Mutations in a nanobody designed against ribosomal protein bL25

The starting design is a 113-residue nanobody (VHH) modelled against a strand-rich face of large ribosomal subunit protein bL25 from Pseudomonadota and the loops beside it. All structures and binding outcomes described here are computed, and none comes from an assay.

Target sequence: MSYELIAAKRVDLGTGASRRLRRAGKLPAVVYGAGKDAVSLELDHNTLYHAVKHADFHTSVLELVIDGQKEQVKVAAFQMHPYKQQVLHIDFARV

Starting nanobody sequence: EVQLVESGGGVVQPGGSLRLSCVASRINLDMSVTAWYRQTPGNQRDWLATIGYNGKTDYADSVKGRFTVSRDNAKNTVYLQMNSLRPEDTALYYCRDVYDLYWGQGTLVTVSS

Residues are numbered sequentially along each chain, without an antibody numbering scheme. The binder's CDR1 rests on target Val30, Tyr32 and Gln79, while its CDR2 stretches from the target loop at Gly33–Gly35 to the strands bearing Ala77, His89 and Asp91. Framework residues Tyr37 and Trp47 meet the target loop around Asp37. CDR3 lies across target Val30 and Ser40 and reaches Arg10, Thr15 and Ser18. Each round mutates the best design so far and is compared with it.

1. With p.Asp58Glu in CDR2, predicted binding is much weaker. Binder Asp58 sits against target Gly33 and hydrogen-bonds to the backbone of Ala34 and Gly35. The glutamate variant cannot be placed reliably on the target. Since the charge is unchanged, the extra methylene probably carries the carboxylate past its backbone partners.

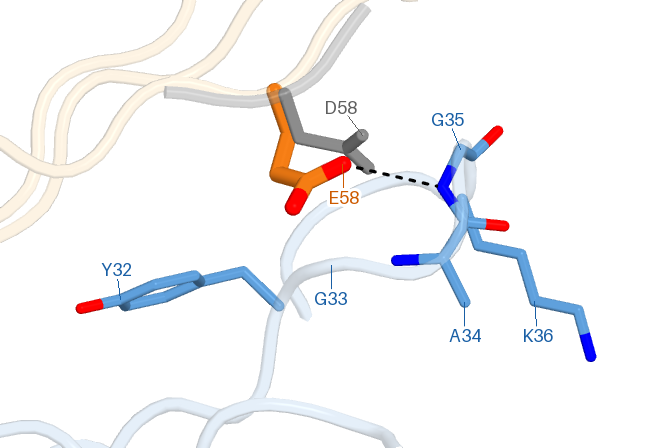
Binder p.Asp58Glu beside target Tyr32 to Lys36, with the old side chain gray, the new one orange and target residues blue. Each close-up shows one of several predicted models, with close polar atoms joined by dashes; only those that persist from model to model count as bonds in the text.

2. The CDR3 mutation p.Tyr99Phe leaves predicted binding about the same. Removing the hydroxyl costs the hydrogen bonds to target His89 and Asp91, but the ring still lies against Ala29, Val30 and His89, and the backbone bond to Arg10 survives. The ring also reaches target Pro28, and binder Lys56 meets target Tyr32, which may offset the loss. Tyr99 is retained.

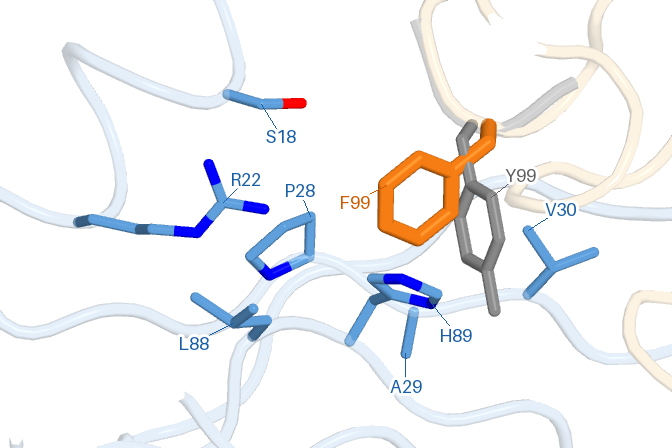
Binder p.Tyr99Phe with nearby target residues, including Pro28, Ala29, Val30 and His89.

3. Predicted binding is weaker with p.Asp58Asn, and the model yields no dependable arrangement of the complex. Asparagine has nearly the shape of aspartate but is neutral, with a donor in place of one acceptor oxygen. Together with round 1, this suggests that the backbone of target Ala34 and Gly35 favors both the length and the charge of aspartate.

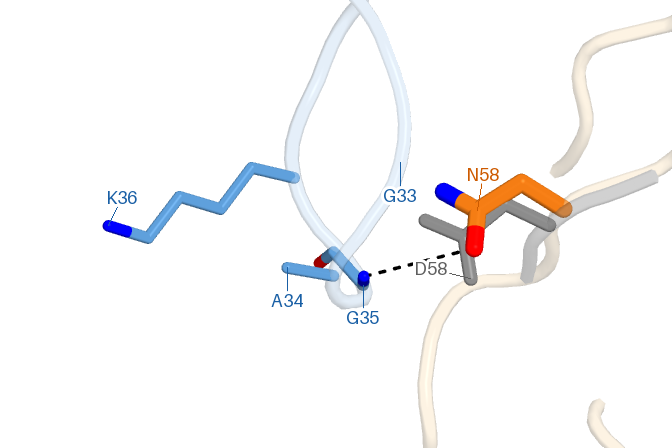
Binder p.Asp58Asn beside target Gly33, Ala34, Gly35 and Lys36.

4. The CDR2 mutation p.Tyr59Ile makes no appreciable difference to predicted binding. Either residue only grazes target Gly35, so the exchange of ring for branched chain has little to act on. The binder keeps Tyr59.

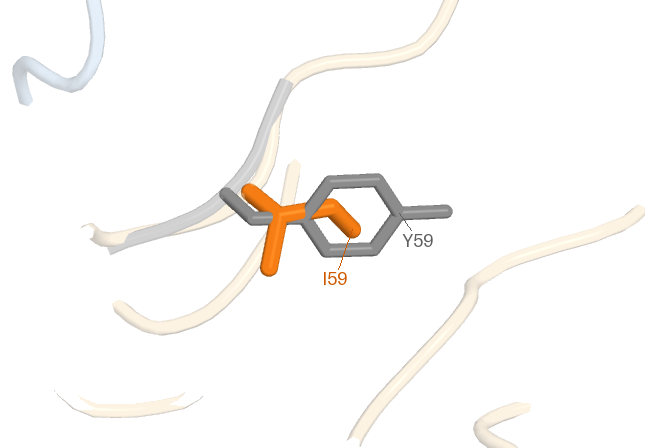
Binder p.Tyr59Ile, with no target residue close enough to be drawn.

5. Introducing p.Thr50Glu into CDR2 makes predicted binding much weaker. Binder Thr50 lies against the ring of target Tyr32, whereas the glutamate variant has no well-defined binding position. A longer, charged side chain is probably hard to accommodate against this aromatic surface.

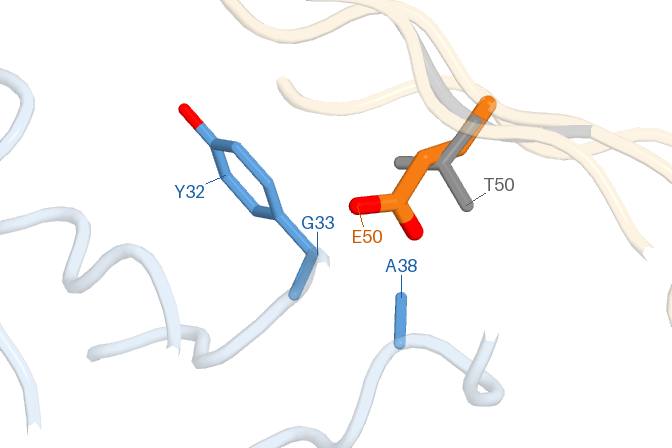
Binder p.Thr50Glu laid onto the earlier design's pose, near target Tyr32, Gly33 and Ala38.

6. With p.Val98Ile in CDR3, predicted binding is essentially unchanged. Isoleucine contacts target Val30, Ala38 and Ser40 as valine does and keeps the backbone hydrogen bond to Ser40. Elsewhere, binder Tyr102 gains contact with target Gly14, while binder Met31 leaves target Gln79. The site appears to tolerate an extra methyl group without rewarding it, and Val98 stays.

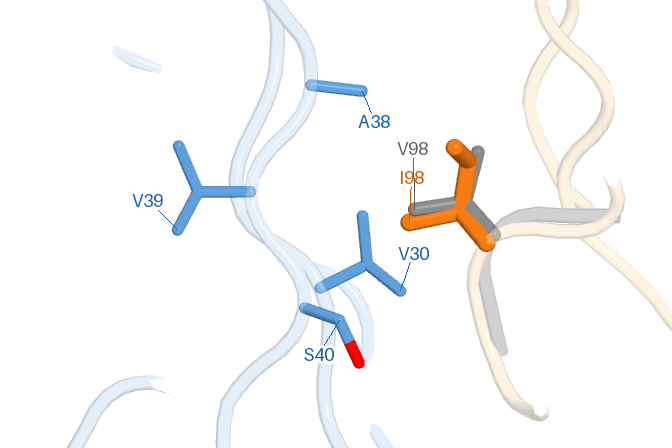
Binder p.Val98Ile against target Val30, Ala38, Val39 and Ser40.

7. The CDR2 mutation p.Tyr53Arg gives stronger predicted binding and is carried forward. Binder Tyr53 contacts target Ala77 and His89 and makes a backbone hydrogen bond to Asp91. Arginine retains only the Ala77 contact, and binder Asn54 loses its hold on target Ala76 and Ala77. The contacts do not explain the gain, though the rigid ring may be an awkward fit here.

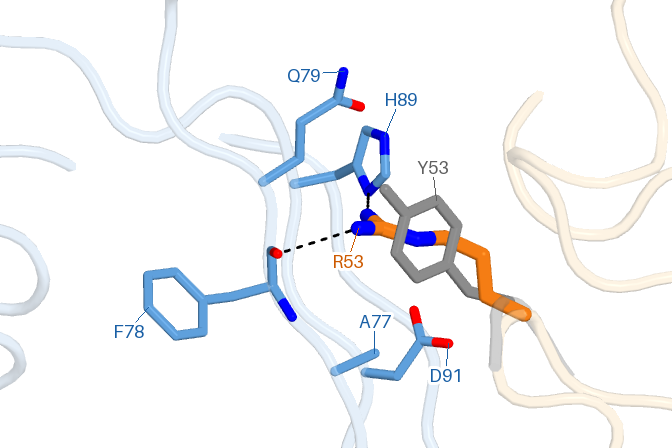
Binder p.Tyr53Arg near target Ala77, Phe78, Gln79, His89 and Asp91.

8. Predicted binding is stronger with p.Arg53Thr, which becomes the best design so far. Threonine gives up arginine's contact with target Ala77 but hydrogen-bonds to Asp91 through both backbone and side chain. Binder Asn54 also regains its bond to the backbone of target Ala76. A short hydroxyl-bearing residue seems well placed to donate to the Asp91 carboxylate while letting the loop sit close.

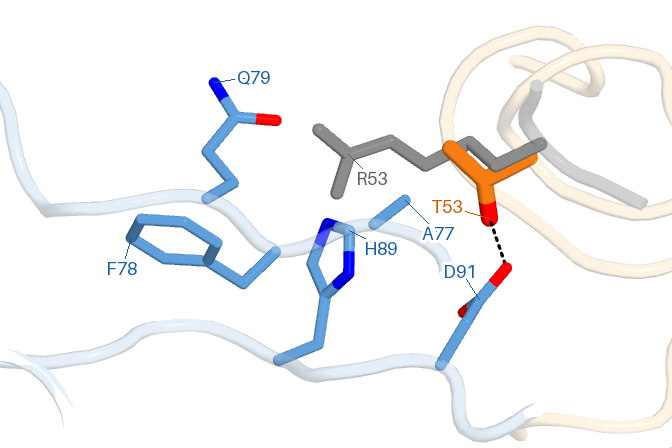
Binder p.Arg53Thr near target Ala77, Phe78, Gln79, His89 and Asp91.

9. The pair p.Val33Ile/p.Tyr99Trp, in CDR1 and CDR3, makes predicted binding much weaker. Binder Val33 rests on target Val30 and Tyr32. By now, binder Tyr99 covers target Pro28 to Val30 and His89, with hydrogen bonds to Arg10, Ser40, His89, Ile90 and Asp91. The variant's placement is uncertain. Both mutations add bulk around target Val30, so crowding is plausible, but neither can be singled out.

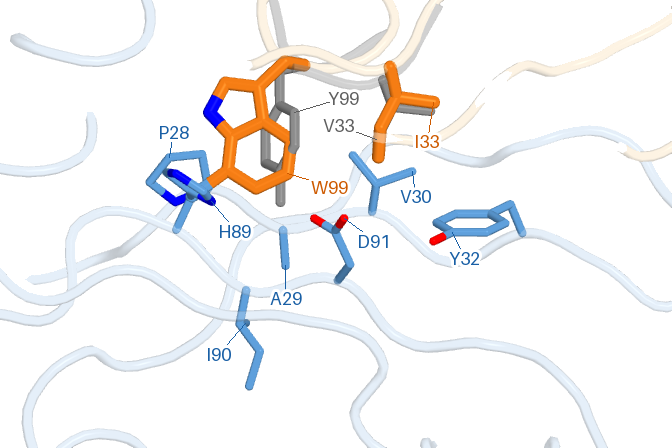
Binder p.Val33Ile/p.Tyr99Trp among target residues including Val30, Tyr32, His89 and Asp91.

10. With p.Thr53Lys, predicted binding is much weaker. Lysine forms a salt bridge with target Asp91, hydrogen-bonds to His89, and lies against Ala77 and His89. However, threonine's hydrogen bonds to Asp91 disappear, as does the bond from binder Tyr99 to the Asp91 backbone. A charge pair on a long, flexible chain seems a poor substitute for the compact threonine arrangement.

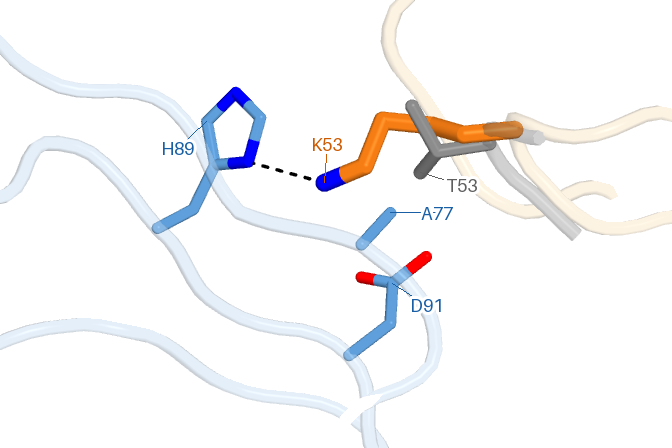
Binder p.Thr53Lys near target Ala77, His89 and Asp91.

11. Predicted binding is much weaker after p.Gly52Leu in CDR2. Binder Gly52 makes only glancing contact with target Tyr32 and Asp91, and with leucine the model settles on no trustworthy complex. There may be no room for so large a side chain, or the loop may need the backbone freedom of glycine.

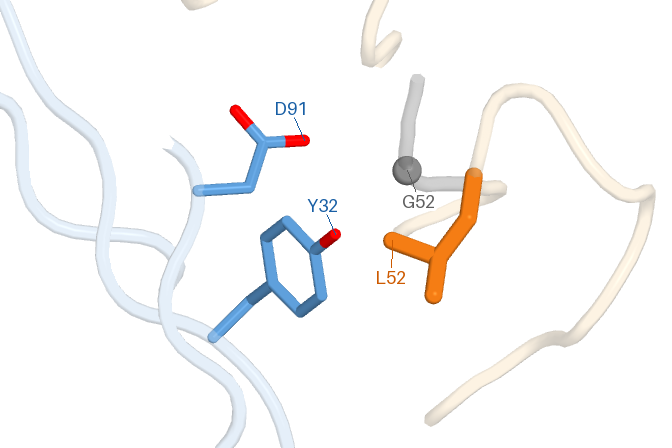
Binder p.Gly52Leu near target Tyr32 and Asp91.

12. The CDR2 mutation p.Asn54Leu yields stronger predicted binding and is kept. The asparagine hydrogen bond to the backbone of target Ala76 gives way to a nonpolar contact with Ala77, and binder Lys56 settles against target Tyr32 and Ala93. Covering the alanine with a hydrophobic side chain, along with this adjustment of the loop, probably outweighs the lost bond.

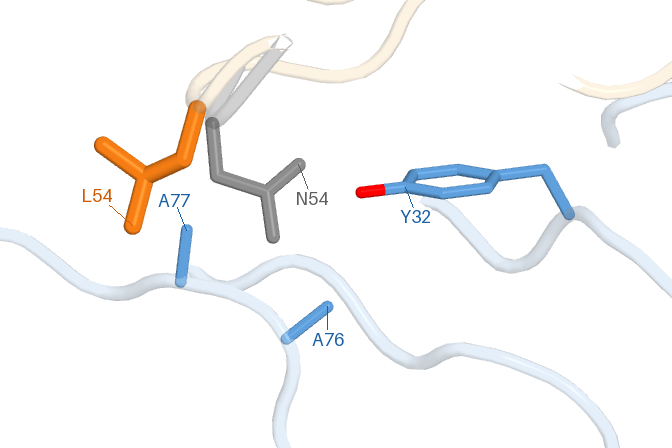
Binder p.Asn54Leu near target Tyr32, Ala76 and Ala77.

13. Combining p.Gly52Ala/p.Tyr99Thr gives weaker predicted binding. Binder Ala52 contacts target Tyr32, but binder Thr50 and Lys56 lose that ring, and Thr53 loses its backbone bond to target Asp91. Of the tyrosine's interactions, Thr99 keeps only the backbone bond to target Arg10. The missing ring, a shifted CDR2, or both could be responsible.

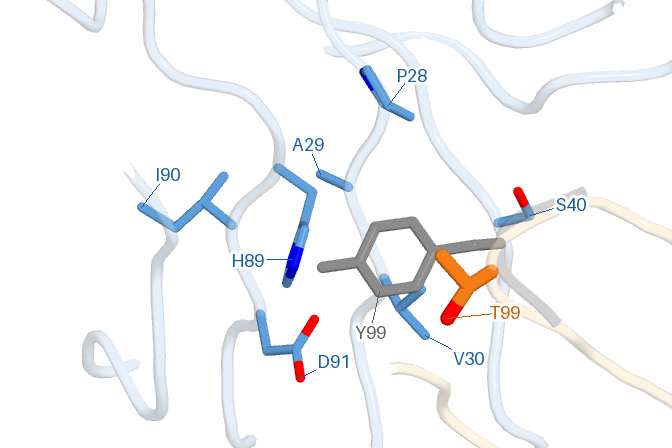
The binder's p.Tyr99Thr mutation near target residues including Pro28, Val30, His89 and Asp91.

14. Predicted binding is weaker with the CDR3 pair p.Val98His/p.Tyr99Arg. Binder His98 still contacts target Val30 and Ala38 and adds a side-chain hydrogen bond to Ser40. Binder Arg99 keeps hold of target His89 and forms a salt bridge with Asp91, but leaves Pro28 to Val30. Among other shifts, binder Thr53 loses its backbone bond to Asp91. The new polar interactions apparently fail to repay the lost nonpolar contact, although the two mutations cannot be separated.

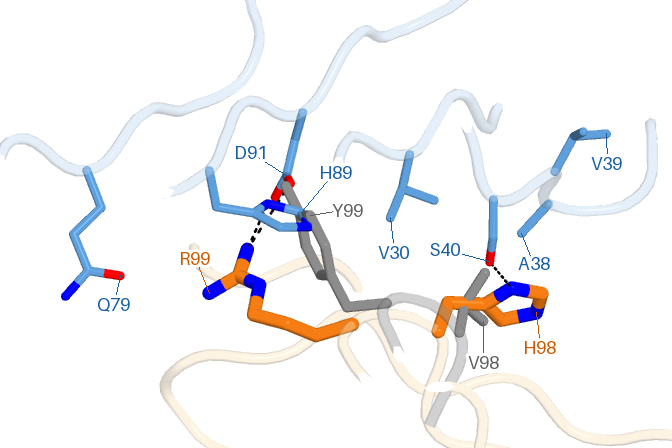
Binder p.Val98His/p.Tyr99Arg among target residues including Val30, Ser40, His89 and Asp91.

15. With p.Lys56Arg/p.Leu101Gly, in CDR2 and CDR3, predicted binding is stronger, and both mutations are carried forward. Binder Arg56 contacts target Tyr32 and Ala93, as lysine does. Binder Leu101 lies against target Arg10, Val11, Asp12 and Ser40, whereas glycine only brushes Leu13. Its neighbors gain contacts: binder Asp100 forms a backbone-to-backbone bond with target Gly14, and binder Tyr102 rests on Gly14 and bonds to the Thr15 backbone. Glycine may let CDR3 reseat, and arginine's flat guanidinium group may suit Tyr32, but neither mutation is tested alone.

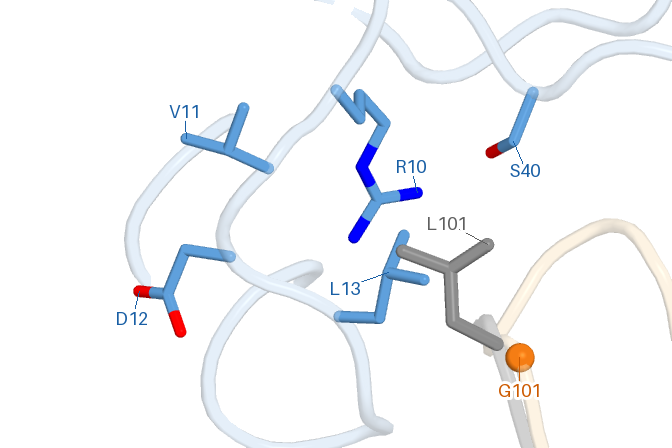
The binder's p.Leu101Gly mutation near target Arg10 to Leu13 and Ser40.

16. The CDR3 mutation p.Tyr102Pro results in weaker predicted binding. Proline makes no lasting contact with the target, so the tyrosine's interactions with target Gly14 and Thr15 are gone. Binder Tyr99 also loses its backbone bond to target Ser40, suggesting that proline's constrained backbone disturbs the loop as well.

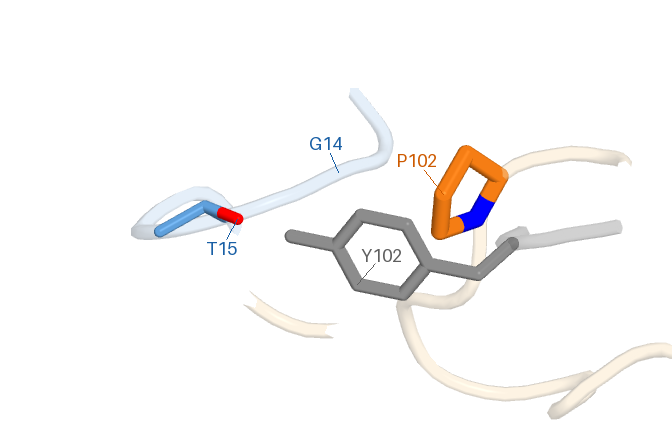
Binder p.Tyr102Pro near target Gly14 and Thr15.

17. With p.Thr53Tyr, which restores the starting residue, predicted binding is much weaker. The ring contacts target Ala77, Gln79 and His89, and the backbone bond to Asp91 remains, but the side-chain bond to Asp91 is lost. In line with rounds 7, 8 and 10, a well-placed hydroxyl on a short side chain seems to matter more here than broad contact.

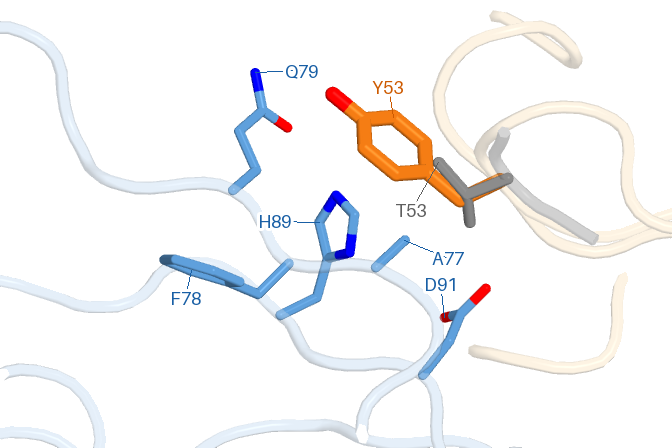
Binder p.Thr53Tyr near target Ala77, Phe78, Gln79, His89 and Asp91.

18. Predicted binding stays about level with p.Ile27Thr in CDR1. Neither residue touches the target consistently, which probably explains why the change in polarity matters little. Ile27 is retained.

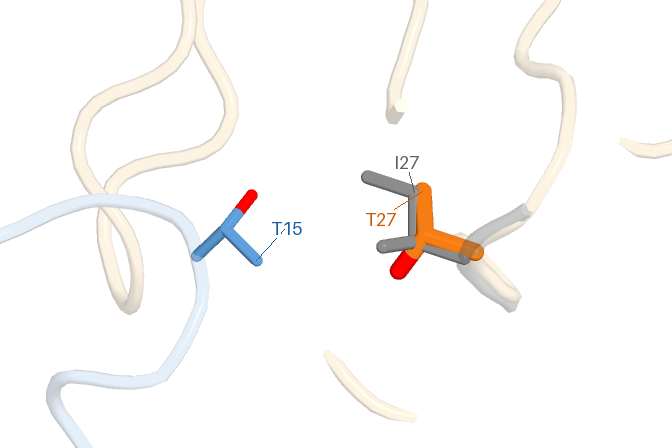
Binder p.Ile27Thr, with target Thr15 drawn.

The best design overall is that of round 15, which differs from the start by p.Tyr53Thr/p.Asn54Leu/p.Lys56Arg/p.Leu101Gly. Its predicted binding is much stronger than that of the starting design, and its interface is modelled with confidence.

Final nanobody sequence: EVQLVESGGGVVQPGGSLRLSCVASRINLDMSVTAWYRQTPGNQRDWLATIGTLGRTDYADSVKGRFTVSRDNAKNTVYLQMNSLRPEDTALYYCRDVYDGYWGQGTLVTVSS

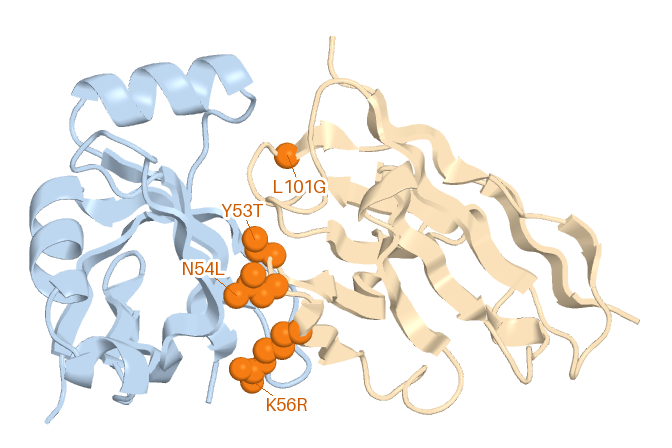
The final complex, with the target pale blue, the binder pale orange and the side chains that differ from the start as orange spheres.

Against this target, the predictions favor a closely fitted CDR2. Its preferred residues are aspartate at 58 for the backbone of target Ala34 and Gly35, threonine at 53 for target Asp91, and hydrophobic leucine at 54 for target Ala77. Beside target Tyr32, small residues are favored at binder positions 50 and 52, here threonine and glycine.

In CDR3, the predictions favor valine or isoleucine at 98 and tyrosine or phenylalanine at 99, covering the surface around target Val30, with Tyr102 reaching target Gly14 and Thr15. Binder Arg56 and Gly101 are favored as a pair. Binder Met31, Tyr37, Trp47 and Asp100 also contact the target but are never varied, while the changes tried at 27 and 59 have little effect.

The predictions disfavor lengthening or neutralizing binder Asp58, and placing glutamate at 50, leucine at 52, lysine or tyrosine at 53, or proline at 102. They also disfavor enlarging residues 33 and 99 together. Extra contacts alone are a poor guide, since both variants that form a salt bridge with target Asp91 have weaker predicted binding than the designs they come from.